The surface this nanobody covered was mostly β-strand: a stretch of exposed backbone, with acidic side chains set among hydrophobic ones and a little of a helix nearby. It belonged to our target, a bacterial UPF0033 domain-containing protein.

The target's sequence was: MIVKLPTLGLVCPFPLVEAKEAMAKLNKGDGLEIEFDCTQATEAIPAWAAEEGYEVTDFEQIDDAKWKITVIK

The binder started as: QLQLVESGGGLVQAGGSLRLSCTASGRTSVMGWFRQGPGKEREFVARIIVLIGLAYYADSVKGRFTISRDNAKNTLYLQMNSLKSEDTAVYYCAAKAPGISTPHGEYASWGKGTRVTVSS

All structures and outcomes here were computed by comparing predicted interfaces, and none was measured. Residues are numbered sequentially along each chain, without an antibody scheme. Each mutant was made from, and compared with, the best design so far, which I'll call the template.

## R47K

The binder's R47, at the base of CDR2, formed a salt bridge with the target's E55. Set against the starting design, the predicted affinity of R47K came out ahead, and it became the template. Lysine kept the bridge and added a hydrogen bond to the backbone of target V56, though binder H104 lost contact with target T57 and I72. The slimmer cation may have fitted this spot more easily.

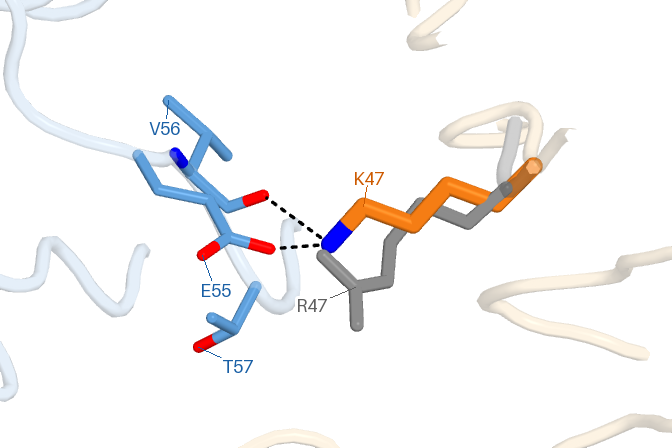
R47K is shown with the old side chain in gray, the new one in orange, and target E55, V56 and T57 in blue. Each close-up shows one of several predicted models, with close polar atoms joined by dashes; the description keeps to bonds found in a majority of the models.

## Y107L

Y107, late in the binder's CDR3, had no lasting contact with the target. Y107L was flagged for a predicted affinity gain and was carried forward. Leucine made no lasting contact either, and binder K47 lost its new hydrogen bond, so the contacts did not explain the gain.

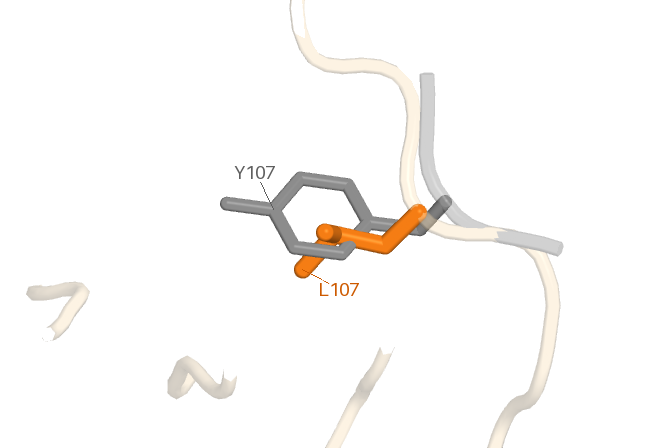
Y107L is shown with no target residue near enough to draw.

## L51I

In CDR2, the binder's L51 rested against target F59 and E60. What L51I produced was weaker predicted binding. Isoleucine kept F59 but lost E60, suggesting that moving the branch toward the backbone cost some useful reach.

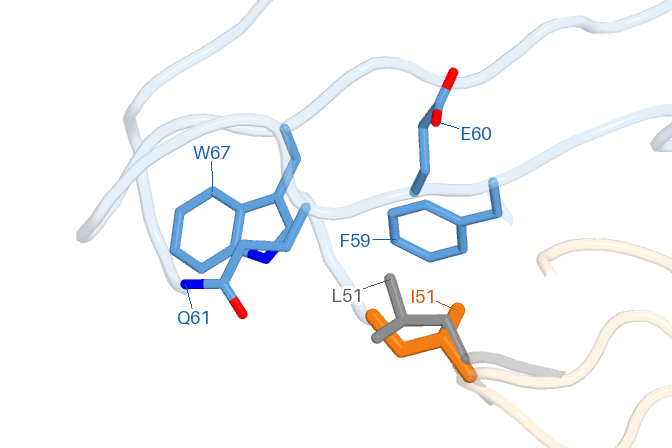
L51I appears beside target F59, E60, Q61 and W67.

## P103M

The binder's P103, in CDR3, lay against target I2, and its backbone hydrogen-bonded to target T57. The modelled affinity of P103M came out behind the template's. Methionine only grazed I2, and the hydrogen bond was gone. Proline's ring probably held the loop in a shape that served both contacts.

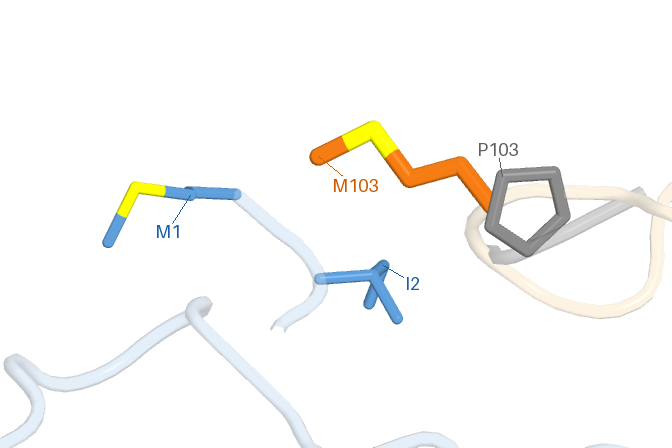
P103M is drawn with target M1 and I2.

## Y56T

Just past the CDR2 loop, binder Y56 leaned on target E55 and hydrogen-bonded to the backbone of target V56. The prediction flagged Y56T for a loss of affinity. Threonine made no consistent contact. It had a hydroxyl too, but presumably on too short a side chain to reach the strand.

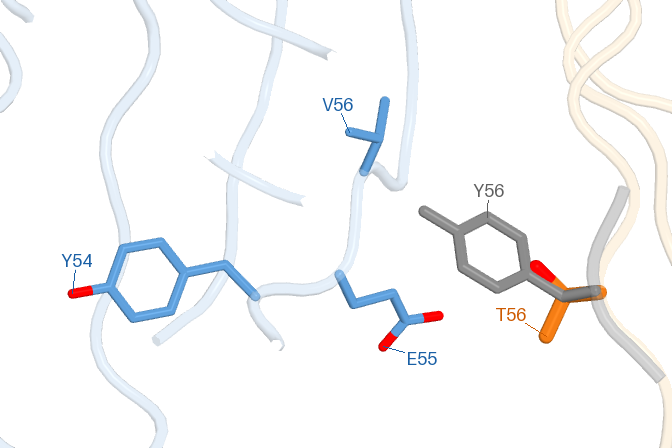
Y56T is seen with target Y54, E55 and V56.

## Y56F

Y56F kept the binder's ring, which had touched target E55, and removed only the hydroxyl that bonded to target V56. This produced much weaker predicted binding. Phenylalanine touched both residues without the hydrogen bond, and binder P103 came off target I2. Both substitutions pointed to that bond as important, though the contacts left unclear why phenylalanine fared worse than threonine.

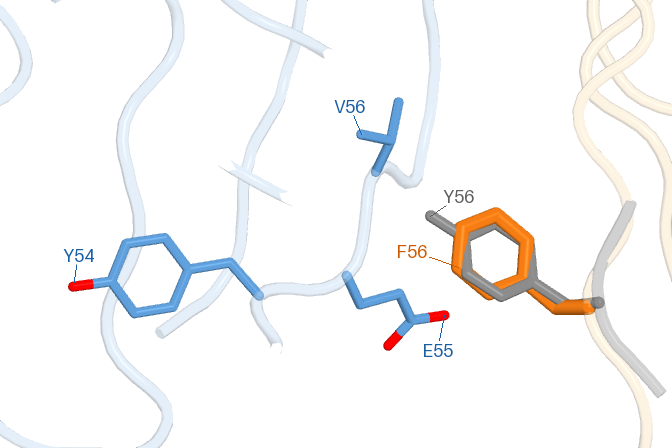
Y56F is shown beside target Y54, E55 and V56.

## Y56K+P103Y

This mutant replaced both binder Y56, the partner of target E55 and V56, and binder P103, the partner of target I2 and T57. The computed affinity of Y56K+P103Y came out far behind. Lysine gained a salt bridge to E55, but tyrosine merely brushed I2, and the hydrogen bonds to V56 and T57 disappeared. The new charge pair apparently could not compensate, though neither mutation could be blamed alone.

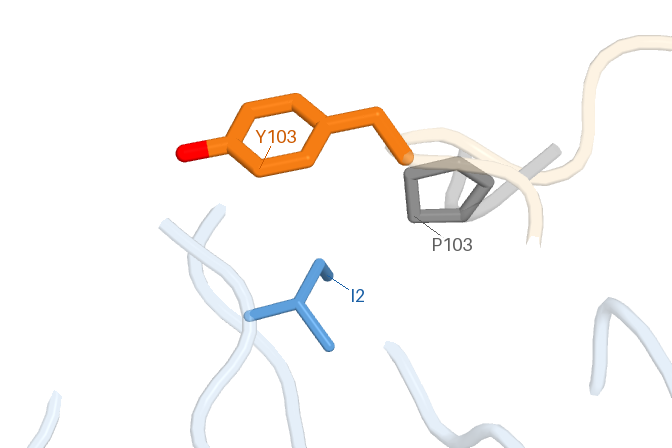
The P103Y half of the pair appears with target I2.

## I49Y

The binder's I49, in CDR2, sat against the hydrophobic V56 and F59 of the target. I49Y drew a flag for a large predicted loss of affinity. The mutant could not be placed on the target with confidence, so I can only suggest that tyrosine was too bulky for this central position.

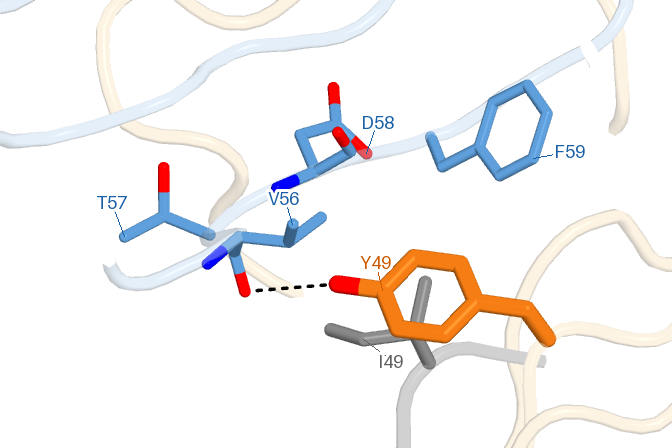
I49Y is drawn with target V56, T57, D58 and F59.

## K96R+G105Q

In the binder's CDR3, K96 formed salt bridges with target D58 and E60, while G105 just skimmed target T57. What K96R+G105Q produced was far weaker modelled binding. Arginine bridged only to D58, and glutamine found no stable partner. The lost bridge could have mattered, as could the loss of glycine's flexibility, and this mutant did not separate them.

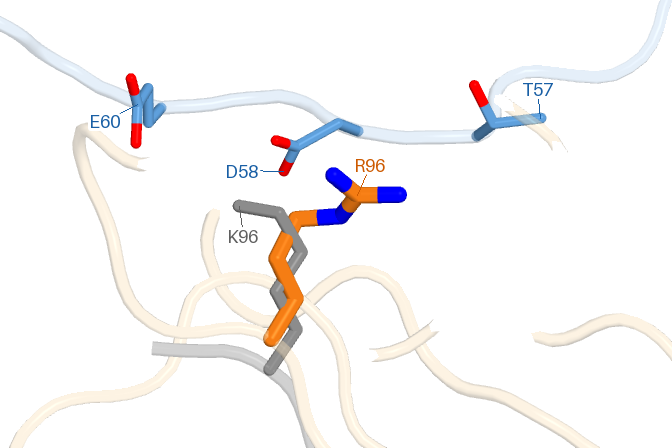
K96R is shown among target T57, D58 and E60.

## S29L

Over in CDR1, binder S29 hydrogen-bonded to target D58 and touched target E60. Against the template, the predicted affinity of S29L fell far behind. Leucine still touched E60 but had no hydroxyl for D58. Binder G99 also lost its bond to E60, and binder P103 its contact with target I2. A small polar residue seemed better suited to this acidic patch.

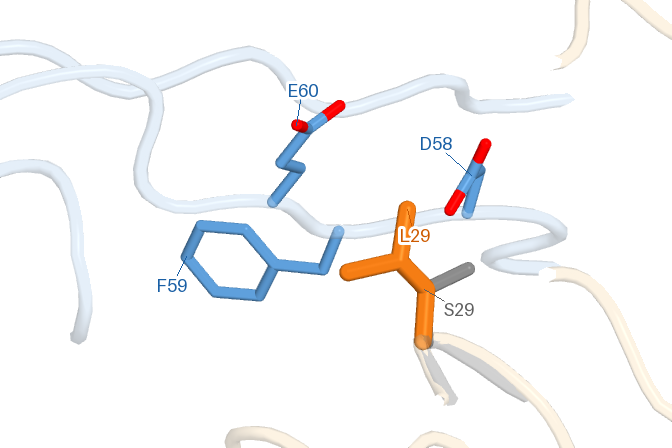
S29L appears next to target D58, F59 and E60.

## K47T

The binder's K47 still carried the salt bridge to target E55. K47T was flagged for a steep drop in expected affinity. No reliable arrangement of the complex emerged. Since arginine and lysine had both made the bridge, a short, neutral threonine probably lacked the necessary reach and charge.

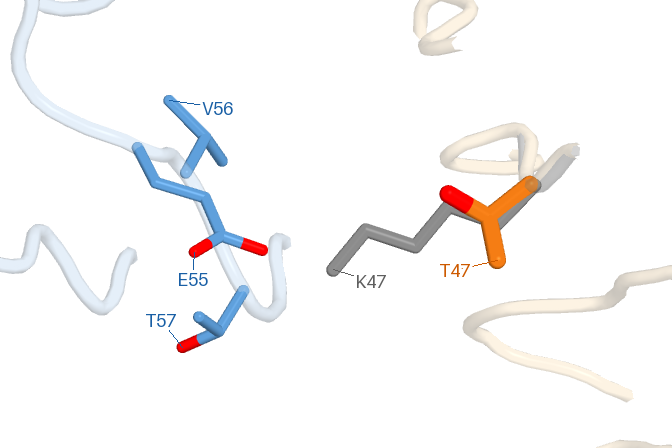
K47T is laid onto the template's pose, with target E55, V56 and T57.

## L51Y

L51Y put an aromatic ring where the binder's leucine had met target F59 and E60. It produced weaker predicted binding. Yet tyrosine kept F59, and both touched and hydrogen-bonded to target Q61 and W67. It gave up E60, and binder K96 no longer nestled against target D58. As with isoleucine, losing E60 may have mattered, and the added contacts did not make a better design.

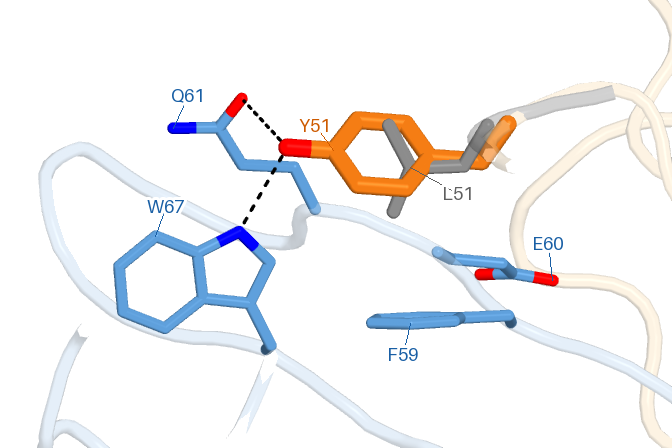
L51Y is seen with target F59, E60, Q61 and W67.

## V30L

The binder's V30, in CDR1, pressed against target D58. The computed affinity of V30L came out behind. Leucine made only glancing contact with target T57, binder S29 switched its hydrogen bond from target D58 to E60, and binder K96 lost its packing against D58. The longer side chain likely disturbed the cluster around that aspartate.

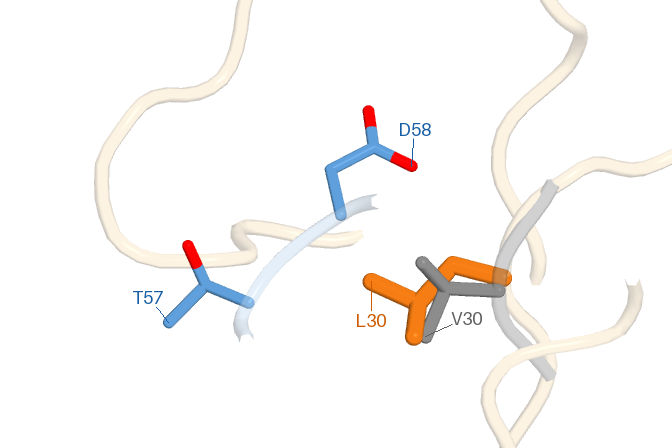
V30L is drawn beside target T57 and D58.

## L51I+G105K

Here binder L51, which touched target F59 and E60, changed along with binder G105, which grazed target T57. The flag on L51I+G105K was a large predicted affinity loss. Isoleucine again lost E60, and lysine held no contact. Because L51I alone had cost less, G105K probably added to the damage, perhaps because the loop needed glycine's small size or flexibility.

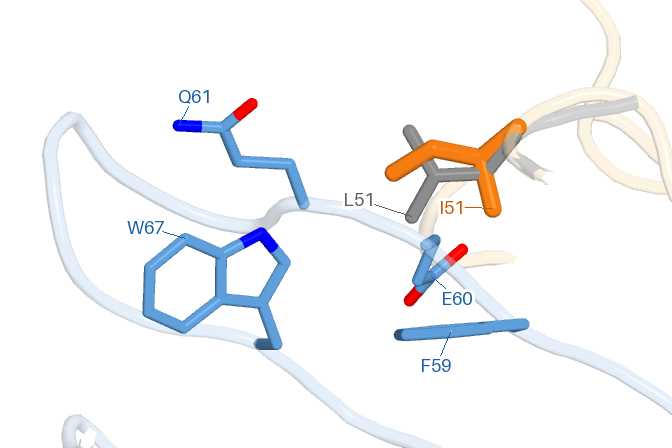
The L51I mutation of this pair appears with target F59, E60, Q61 and W67.

## L54I+P103H

The binder's L54, in CDR2, lay on target V56, while its P103 engaged target I2 and T57. What L54I+P103H produced was much weaker computed binding. Neither new residue kept a dependable contact. Losing the proline had been unfavorable before, but either mutation could have contributed here.

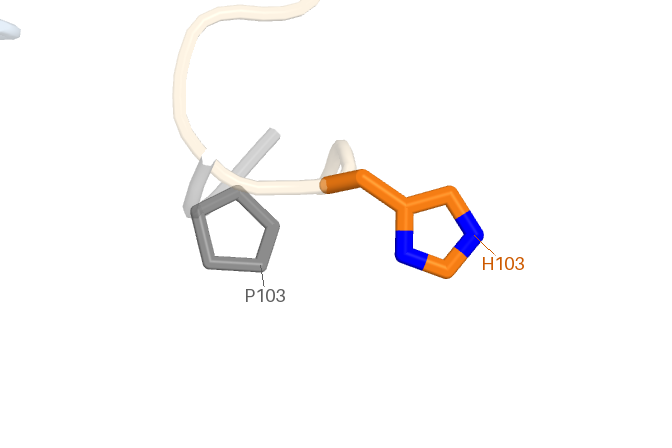
P103H is shown with the old binder laid onto the new pose and no target residue near enough to draw.

## G99T

G99, in the binder's CDR3, hydrogen-bonded through its backbone to target E60. The predicted affinity of G99T trailed the template's. That bond survived, but binder S29 lost its contact with E60. A branched side chain may have crowded its neighbors or strained the loop, though the contacts offered little evidence.

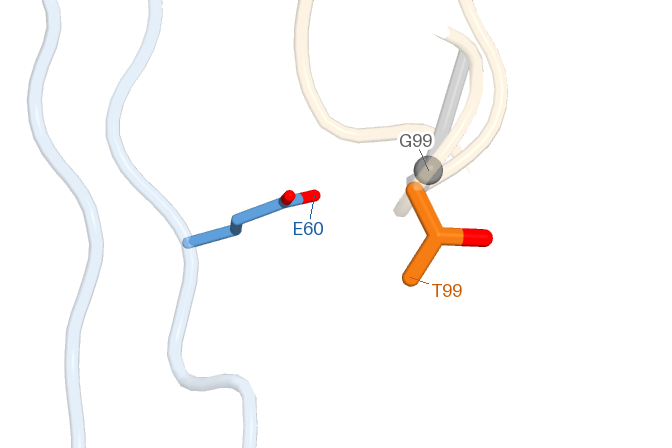
G99T is drawn with target E60.

## S101R+A108P

Neither S101 nor A108, both in the binder's CDR3, had a regular partner on the target. S101R+A108P was flagged for a predicted gain in affinity and became the template. Arginine lay against target E33 and formed a salt bridge with it, despite the like charge of target K4 nearby. Proline made no lasting contact. The bridge was a plausible cause, but proline might have stiffened the loop, so the credit belonged to the pair.

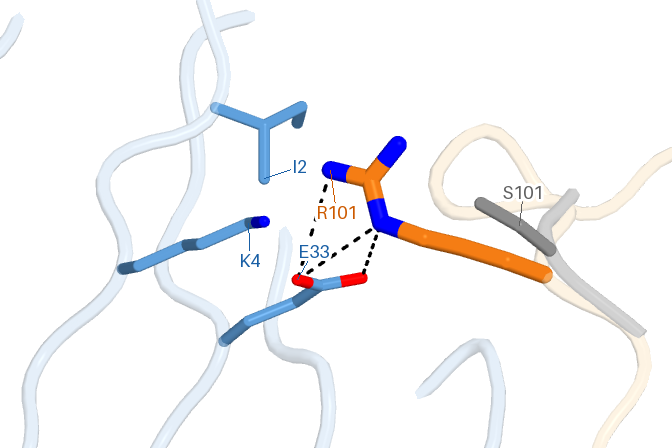
S101R appears with target I2, K4 and E33.

## P103R

In this template, binder P103 still touched target I2 and bonded to target T57. P103R produced far weaker predicted binding. Arginine kept neither contact, and binder R101 lost its packing against target E33. Every replacement of this proline had removed the T57 bond, which supported a role in shaping the backbone.

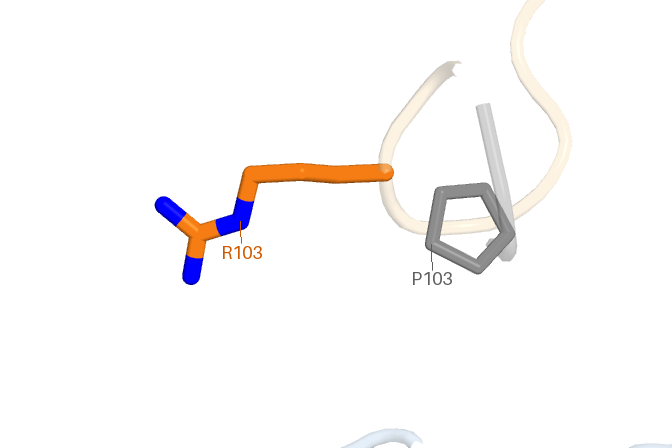
P103R is shown with the old binder laid onto the new pose and no target residue within drawing range.

## I52Y

The binder's I52, in CDR2, touched target F59 and the helix residue P46. The modelled affinity of I52Y came out far behind. Tyrosine kept F59 but traded P46 for target T42. Binder S29 and K47 gained hydrogen bonds to the target, which apparently could not offset a poorer fit for the large ring.

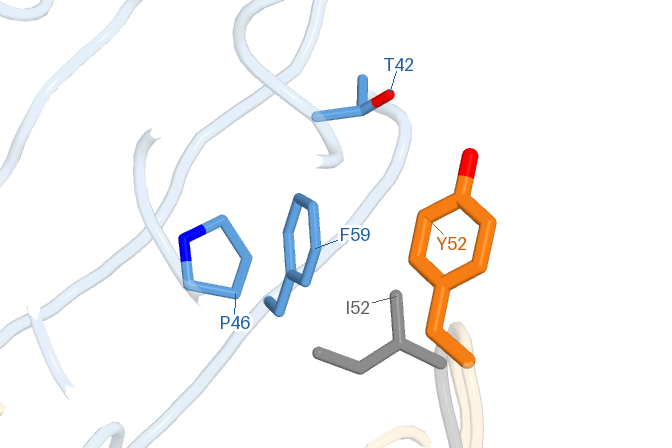
I52Y is seen beside target T42, P46 and F59.

## What the target wanted

The best design overall carried R47K+S101R+Y107L+A108P. Its predicted binding ranked far above that of the start, and its interface was modelled with confidence.

Its sequence was: QLQLVESGGGLVQAGGSLRLSCTASGRTSVMGWFRQGPGKEREFVAKIIVLIGLAYYADSVKGRFTISRDNAKNTLYLQMNSLKSEDTAVYYCAAKAPGIRTPHGELPSWGKGTRVTVSS

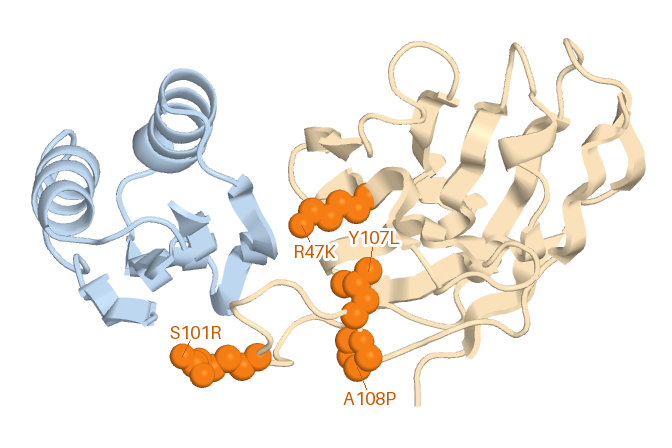
The whole final complex is shown with the target in pale blue, the binder in pale orange, and side chains that differ from the start as orange spheres.

So what should you take away? The predictions favored a binder that answered the acidic strand with positive charge: lysine at 47 for target E55, and lysine at 96 for target D58 and E60. Binder R101 extended that pattern to target E33, although it was tested only alongside P108. Leucine at binder position 107 was also favored, for no visible reason.

Over the target's V56, F59 and P46, the predictions favored medium-sized aliphatic side chains, namely the binder's I49, L51, I52 and L54. Around these they preferred precise polar contacts: binder Y56 reaching the backbone of target V56, and binder S29 bonding to target D58 with a compact V30 beside it. In CDR3, they favored proline at 103 and glycine at 99, and probably at 105.

What they counted against was tyrosine in the aliphatic patch, larger side chains at binder positions 29 and 30, a short neutral residue at 47, and any tested replacement of the binder's Y56 or P103. On this surface, a new contact seldom made up for disturbing one that already fitted.